# Reshaping an antibody against CsbD

Picture a glutamate on a short helix, ringed by arginines from an antibody's heavy chain. It belongs to our target, the general stress protein CsbD from Celeribacter, whose sequence here may be just one domain.

The target: MRWSSIEDKWFRFKSKAKQEWGALSDAQLDEIAGDRDRLEREIAATYGKTPDEVRFDVSSWKERVAVA

The starting antibody Fv: VH: EVQLVESGGGLVQPGGSLRLSCAASGFTFSSYRIHWVRQSPGKGLEWVARIRAATNSIRYADSVKGRFTISADTSKNTAYLQMNSLRAEDTAIYYCSRSDSSIGNYFDYWGQGTLVTVSS VL: DIQMTQSPILLSASVGDRVTITCRASQDIEDDLAWYQQRTNGSPRLLIYSASTLQSGVPSRFSGSRSGTDFTLTISSLQPEDEADYYCQQDYNSLLTFGAGTKVEIK

Predicted structure:
Amino acid sequence: MRWSSIEDKWFRFKSKAKQEWGALSDAQLDEIAGDRDRLEREIAATYGKTPDEVRFDVSSWKERVAVA
Amino acid sequence: EVQLVESGGGLVQPGGSLRLSCAASGFTFSSYRIHWVRQSPGKGLEWVARIRAATNSIRYADSVKGRFTISADTSKNTAYLQMNSLRAEDTAIYYCSRSDSSIGNYFDYWGQGTLVTVSS
Amino acid sequence: DIQMTQSPILLSASVGDRVTITCRASQDIEDDLAWYQQRTNGSPRLLIYSASTLQSGVPSRFSGSRSGTDFTLTISSLQPEDEADYYCQQDYNSLLTFGAGTKVEIK
């Protein structure tokens, strides 16, 4: 699945992102609005992870939600 | 045949306003993303804004947030770029293009462009 | 911000030459890269998307490849109609950054 598809349907995918990163608030997910850079920054800040770790996590998640 | 035709460019003073139009034909307008991309000698190609009318998904480049508004009228298969508080650095050829979100933000069709000149 | 650095800025070559143009991303962008051609007085034309997928109607002498953050556009045998500016564009994030361009001239 391309990120552009996730961005277009963020209202649908933000609940799946909440399931994956439960420490992100609903307000944060609304502000992210499907912007991949912003999602990665919020995960990094909230979970104390490096940029490379977060890129890997988001890439993995992107592939899993394509199957679901 | 897919076509995108820009119009509405012209000469405007700094601080002025201008509205660009992108008339689309040959595809399901509301299902594609419509983009504005501008080109200038100083900055090259620069993505400006996009809209997908079916979902009202809108994004802006930081350089234009708060000054430009993208919109669409699906009954006319037309996208618009309302440009307010124009600056000299907004001088460019403005292209309308489209992308299929299932493939990515890759611009498979472009219009011929419309020139916007912001000068005193 | 993701910066896209193209090289060379200017390339001069003869008809029949193999031409390579490079685009380097400032971070990992996966395969999320496109190549465009713009002839004098023309609009940009999509050549390659997803780093290596040839757009419909584009001659097979054009190809794209990736090695890490380095992306290459190759023209296997330069033709007169290939004289143009070439641009890369990333689609990893919502900002859609372009490279500054490479001008290809025919000697």

All the structures and binding effects here come from computation, not experiment. Numbering runs sequentially along each chain; antibody residues are marked heavy or light, and the rest are the target's. Each candidate is built on and compared with the best design so far, the reference.

## Heavy Arg59Leu

We begin at that glutamate, Glu7. Heavy Arg59 forms a salt bridge with it and hydrogen-bonds to the backbone of Ala33. Swapping in leucine is predicted to destabilize the complex. No reliable pose emerges, but leucine can supply neither the charge nor the hydrogen bond, which is the likely cost.

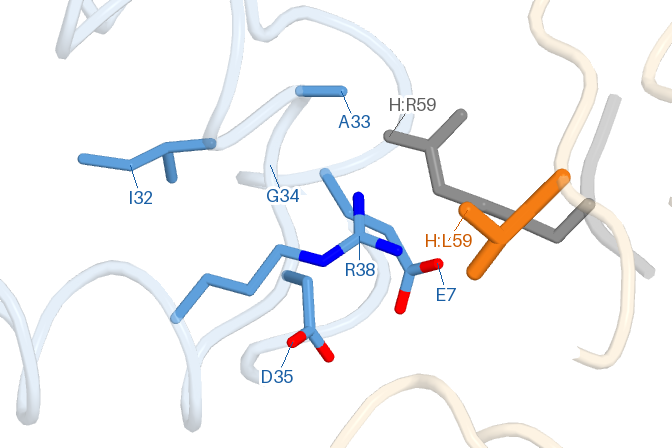
Heavy Arg59Leu near Glu7 and Ala33, with the old side chain gray, the new one orange and target residues blue. Throughout, dashed lines are the polar contacts of just the one model drawn; only those that persist from model to model count as bonds in the text.

## Heavy Ser101Asn, Gly104Ser, Asn105His and light Gln27Asp

Heavy Ser101, in CDR-H3, nestles against Ser4 and hydrogen-bonds to Ser4, Ser5 and Asp8. Heavy Gly104 and Asn105 only graze the target, while light Gln27 rests on Arg55. Together, the swaps are predicted to destabilize the complex greatly. The pose becomes uncertain, and we cannot single out a cause.

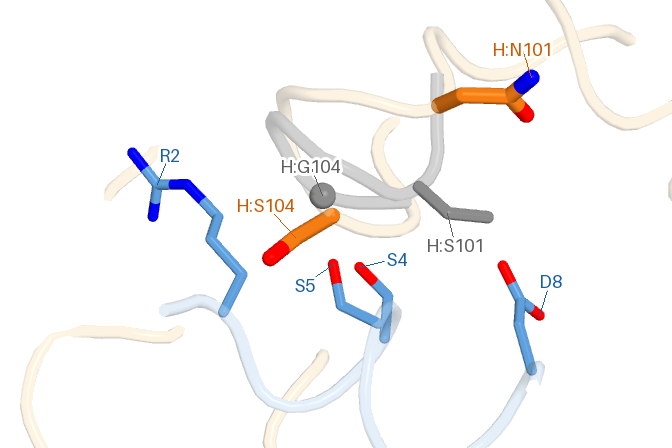
Heavy Ser101Asn and Gly104Ser beside Arg2, Ser4, Ser5 and Asp8.

## Heavy Arg33Tyr

Heavy Arg33, in CDR-H1, bridges to both Glu7 and Asp8, lies against Ser4 and hydrogen-bonds to its backbone. With tyrosine here, the prediction is a less stable complex. There is no dependable pose to inspect, though a neutral ring seems a poor substitute for a cation between acids.

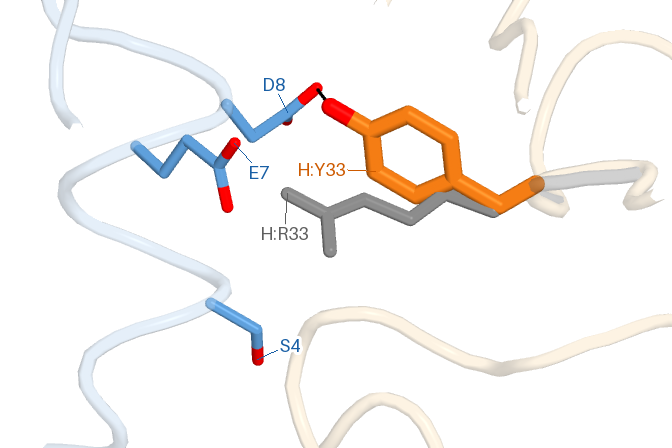
Heavy Arg33Tyr with Ser4, Glu7 and Asp8.

## Heavy Arg50Asn, Ser101Leu, Gly104Thr and light Glu30Thr

Heavy Arg50 also pairs with Glu7. Heavy Ser101 and Gly104 lie by Ser4, and light Glu30 forms salt bridges with Arg36 and Lys62 and a hydrogen bond with Ser59. This candidate is predicted to destabilize the complex severely, leaving no trustworthy pose. Removing charged partners from both chains may contribute, as may the extra bulk in CDR-H3.

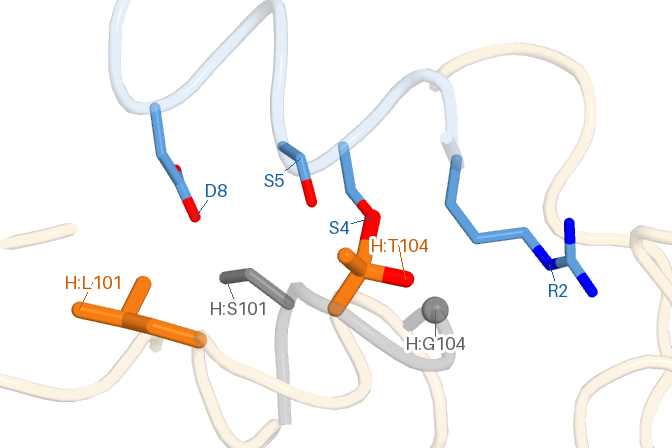
Heavy Ser101Leu and Gly104Thr near Arg2, Ser4, Ser5 and Asp8.

## Heavy Thr55Ile

Heavy Thr55, in CDR-H2, only brushes Asp8. Isoleucine is predicted to stabilize the complex, and this candidate becomes the reference. The larger side chain packs against Asp8, probably adding close contact where threonine fell short. Notice that even a charged residue offers carbon atoms to lean on.

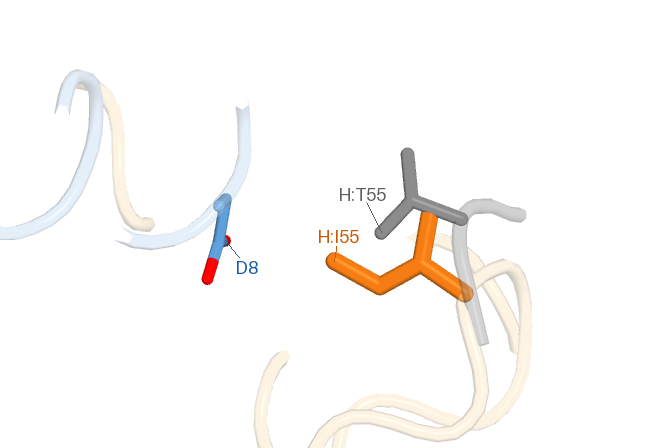
Heavy Thr55Ile beside Asp8.

## Heavy Arg59His

Back to heavy Arg59, the partner of Glu7 and Ala33, now with histidine. A large destabilization is predicted. Histidine packs against Glu7 and Asp35 and hydrogen-bonds to Asp35, and light Ser94 gains bonds too. But the salt bridge is gone, heavy Ser101 loses Ser5, and light Glu30 loses Arg36 and Ser59. Like leucine, histidine apparently lacks the reach and steady charge this position needs.

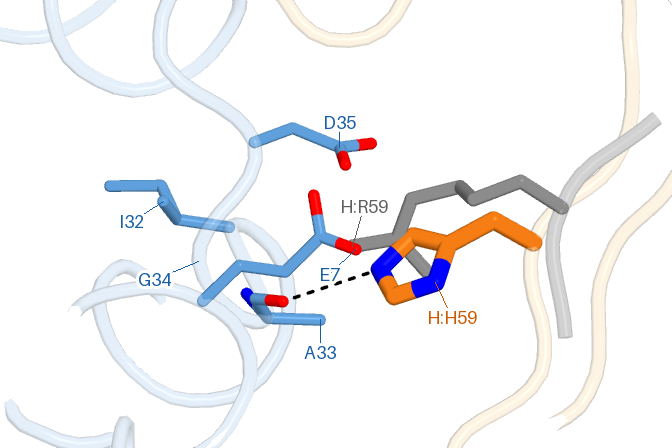
Heavy Arg59His among Glu7, Ala33 and Asp35.

## Heavy Ser102Asp

Heavy Ser102 makes only glancing contact with Arg2 and Ser5. Aspartate is predicted to stabilize the complex, so it joins heavy Ile55 in the reference. It hydrogen-bonds to Ser5, plausibly because a carboxylate is a good acceptor, and nearby Lys9 may also welcome the negative charge.

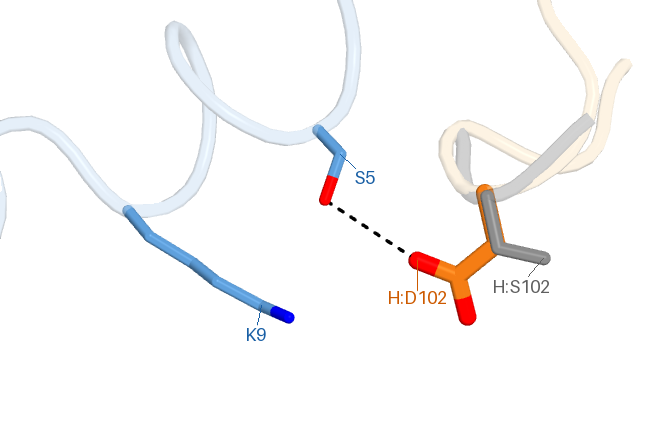
Heavy Ser102Asp with Ser5 and Lys9.

## Heavy Arg33Tyr on the updated reference

Heavy Arg33 still lies on Ser4 and bridges to Glu7 and Asp8. In this setting, tyrosine is predicted to destabilize the complex sharply. Again no pose is well defined, and the repeated result suggests those acids need their positive partner.

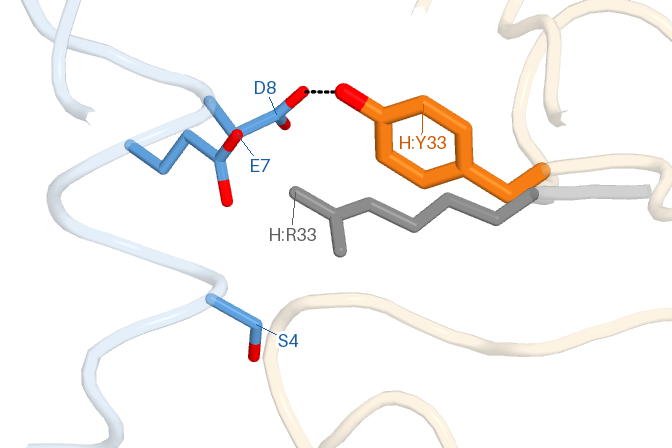
Heavy Arg33Tyr beside Ser4, Glu7 and Asp8.

## Light Tyr92Asn

Over in CDR-L3, light Tyr92 packs against Arg36 and Arg55 and hydrogen-bonds to Glu40. Shrinking it to asparagine is predicted to destabilize the complex. Asparagine bonds to Arg55 and, through its backbone, to Arg36, and contacts appear elsewhere. These presumably cannot replace a broad ring lying against arginines, with a hydroxyl that reaches Glu40.

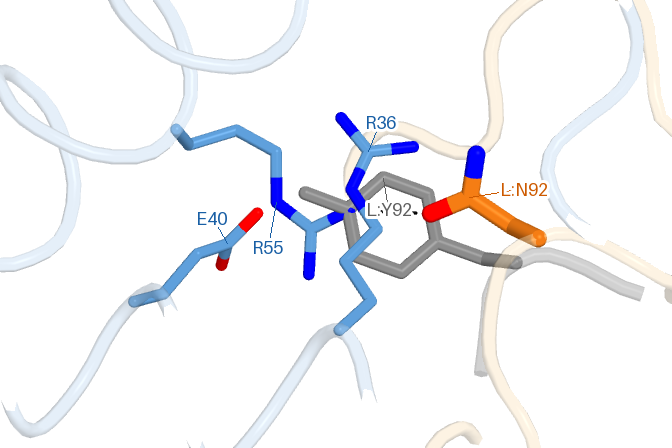
Light Tyr92Asn among Arg36, Glu40 and Arg55.

## Heavy Asp102Pro, Tyr106Phe and light Glu30Gln, Asp32Val

Heavy Asp102 bonds to Ser5, and heavy Tyr106 now just skims Arg2. Light Glu30 holds Arg36, Lys62 and Ser59, while light Asp32 pairs with Arg2. The predicted result is a far less stable complex, with no convincing pose. Stripping acids that face basic residues is a plausible cause, although proline could also distort the loop.

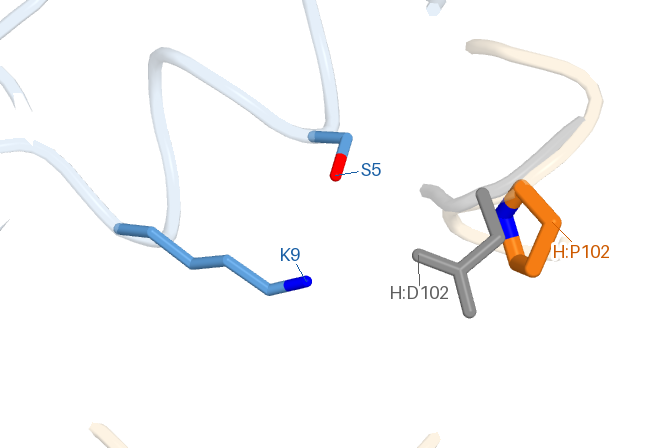
Heavy Asp102Pro, laid onto the earlier design's pose, near Ser5 and Lys9.

## Heavy Ile103Leu

Heavy Ile103 has only a faint contact with Arg2. Its isomer, leucine, is predicted to destabilize the complex substantially. Leucine touches Arg2 just as faintly, so local contacts don't explain this. Elsewhere, despite some new contacts, heavy Arg33 loses its bridge to Glu7 and heavy Ser101 its bond to Ser4. Perhaps isoleucine's branching near the backbone helps shape the loop.

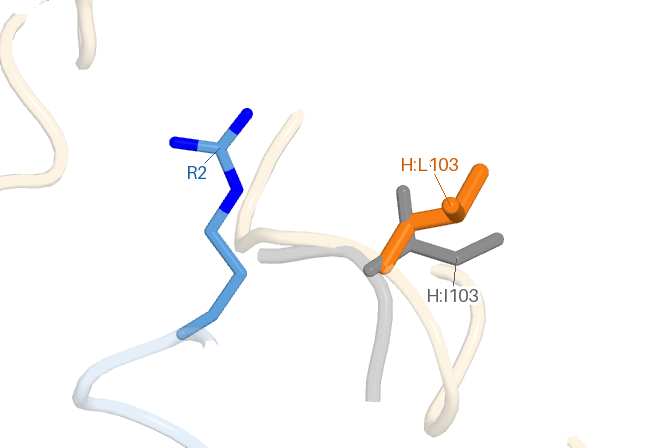
Heavy Ile103Leu next to Arg2.

## Heavy Arg33His, Ile55His, Asp102Tyr and light Ser50Gln

Heavy Arg33 holds Glu7 and Asp8, heavy Ile55 leans on Asp8, heavy Asp102 bonds to Ser5, and light Ser50 bonds to Arg2. These swaps are jointly predicted to destabilize the complex. Heavy His33 now packs on Asp8, heavy His55 on Phe11 and light Gln50 on Arg2, while heavy Tyr102 hardly engages. Trading salt bridges and hydrogen bonds for packing looks unfavorable, though no swap is isolated.

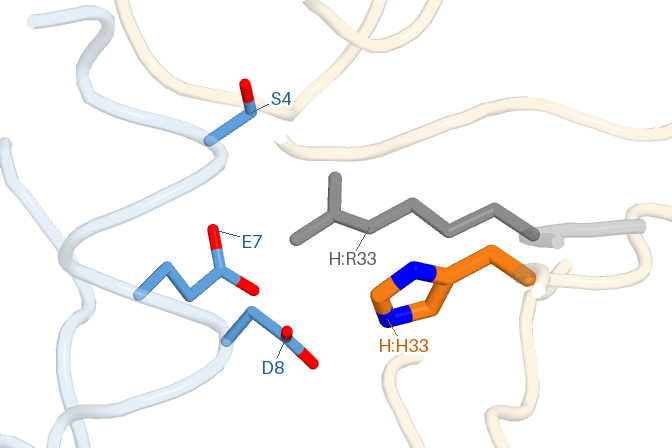
Heavy Arg33His with Ser4, Glu7 and Asp8.

## Heavy Ser101Thr

Heavy Ser101 fits against Ser4, bonding to Ser4 and Ser5 through its backbone and also to Asp8. Threonine adds just a methyl group, and is predicted to destabilize the complex profoundly. It retains only a slight touch on Ser5, and heavy Arg33 loses its bridge to Glu7. The space is probably too tight, which also fits the candidates carrying asparagine or leucine here.

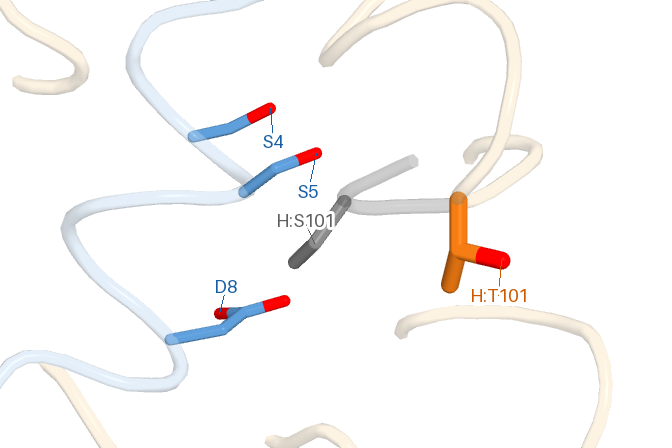
Heavy Ser101Thr against Ser4, Ser5 and Asp8.

## Light Asp28Glu

Light Asp28 sits at the fringe, scarcely meeting Arg55. Glutamate is predicted to leave stability essentially unchanged, and the reference stays. The longer acid remains just as peripheral, apparently gaining nothing from its reach.

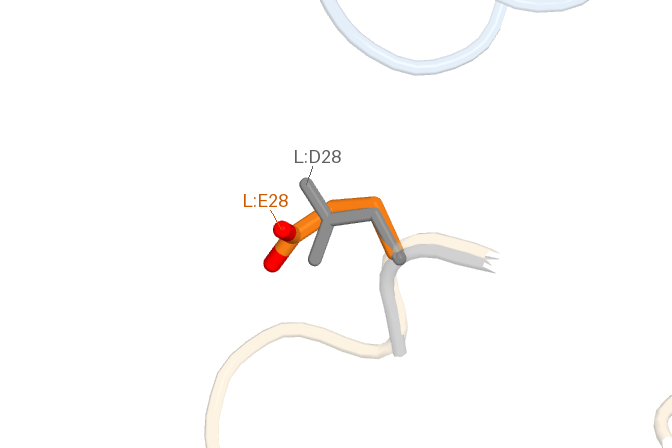
Light Asp28Glu, with no target residue close enough to draw.

## Heavy Ser30Asp, Arg52Asn, Asn105Asp and light Ser50Asn

Heavy Ser30 has no lasting target contact, heavy Arg52 bridges to Asp8, heavy Asn105 grazes Ser4, and light Ser50 bonds to Arg2. The combination is predicted to stabilize the complex and becomes the reference.

Heavy Asn52 keeps Asp8 through a hydrogen bond, light Asn50 keeps Arg2, and the new aspartates make little or no contact. Elsewhere, heavy Asp102 gains a salt bridge with Lys9, and light Asp32 and Asp91 engage Arg2 more closely. A more negative antibody may suit those basic residues, but no single swap can take the credit.

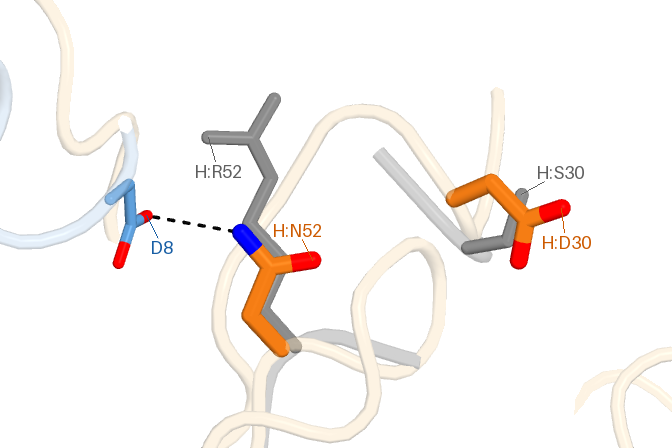
Heavy Arg52Asn and Ser30Asp, shown with Asp8.

## The resulting design

This last reference is the overall best: VH: EVQLVESGGGLVQPGGSLRLSCAASGFTFDSYRIHWVRQSPGKGLEWVARINAAINSIRYADSVKGRFTISADTSKNTAYLQMNSLRAEDTAIYYCSRSDSDIGDYFDYWGQGTLVTVSS VL: DIQMTQSPILLSASVGDRVTITCRASQDIEDDLAWYQQRTNGSPRLLIYNASTLQSGVPSRFSGSRSGTDFTLTISSLQPEDEADYYCQQDYNSLLTFGAGTKVEIK

It carries heavy Ser30Asp, Arg52Asn, Thr55Ile, Ser102Asp and Asn105Asp, plus light Ser50Asn. Its modelled interface is confident, and the complex is predicted to be far more stable than the starting one.

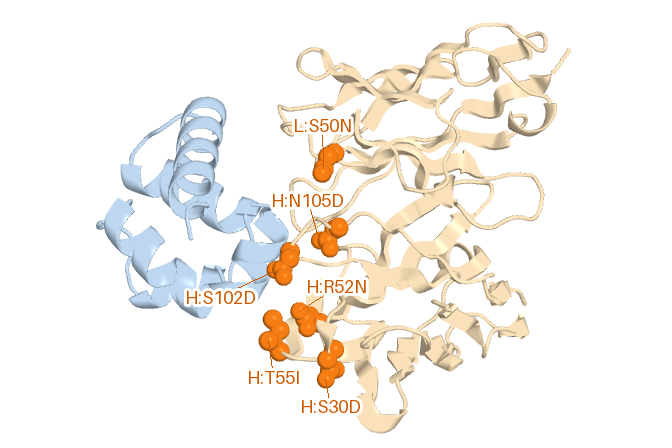
The whole final complex, with the target pale blue, the antibody pale orange and side chains that differ from the start as orange spheres.

## What this target wants

The predictions favor matching charge patch by patch. Glu7 and Asp8 want long, positive side chains, best supported at heavy Arg33 and Arg59, with heavy Arg50 alongside. Around Asp8 there is also room for neutral asparagine at heavy 52 and nonpolar isoleucine at heavy 55.

The basic residues are met by acids: heavy Asp102 for Lys9 and neighboring Ser5, light Asp32 and Asp91 for Arg2, and light Glu30 for Arg36 and Lys62. The support for these light-chain acids comes from contacts and combined swaps alone.

Shape matters too, with a small serine favored at heavy 101, isoleucine at heavy 103, and tyrosine at light 92 against Arg36. The predictions argue against neutralizing the arginines around Glu7, crowding Ser4, or assuming that a conservative swap in CDR-H3 is harmless.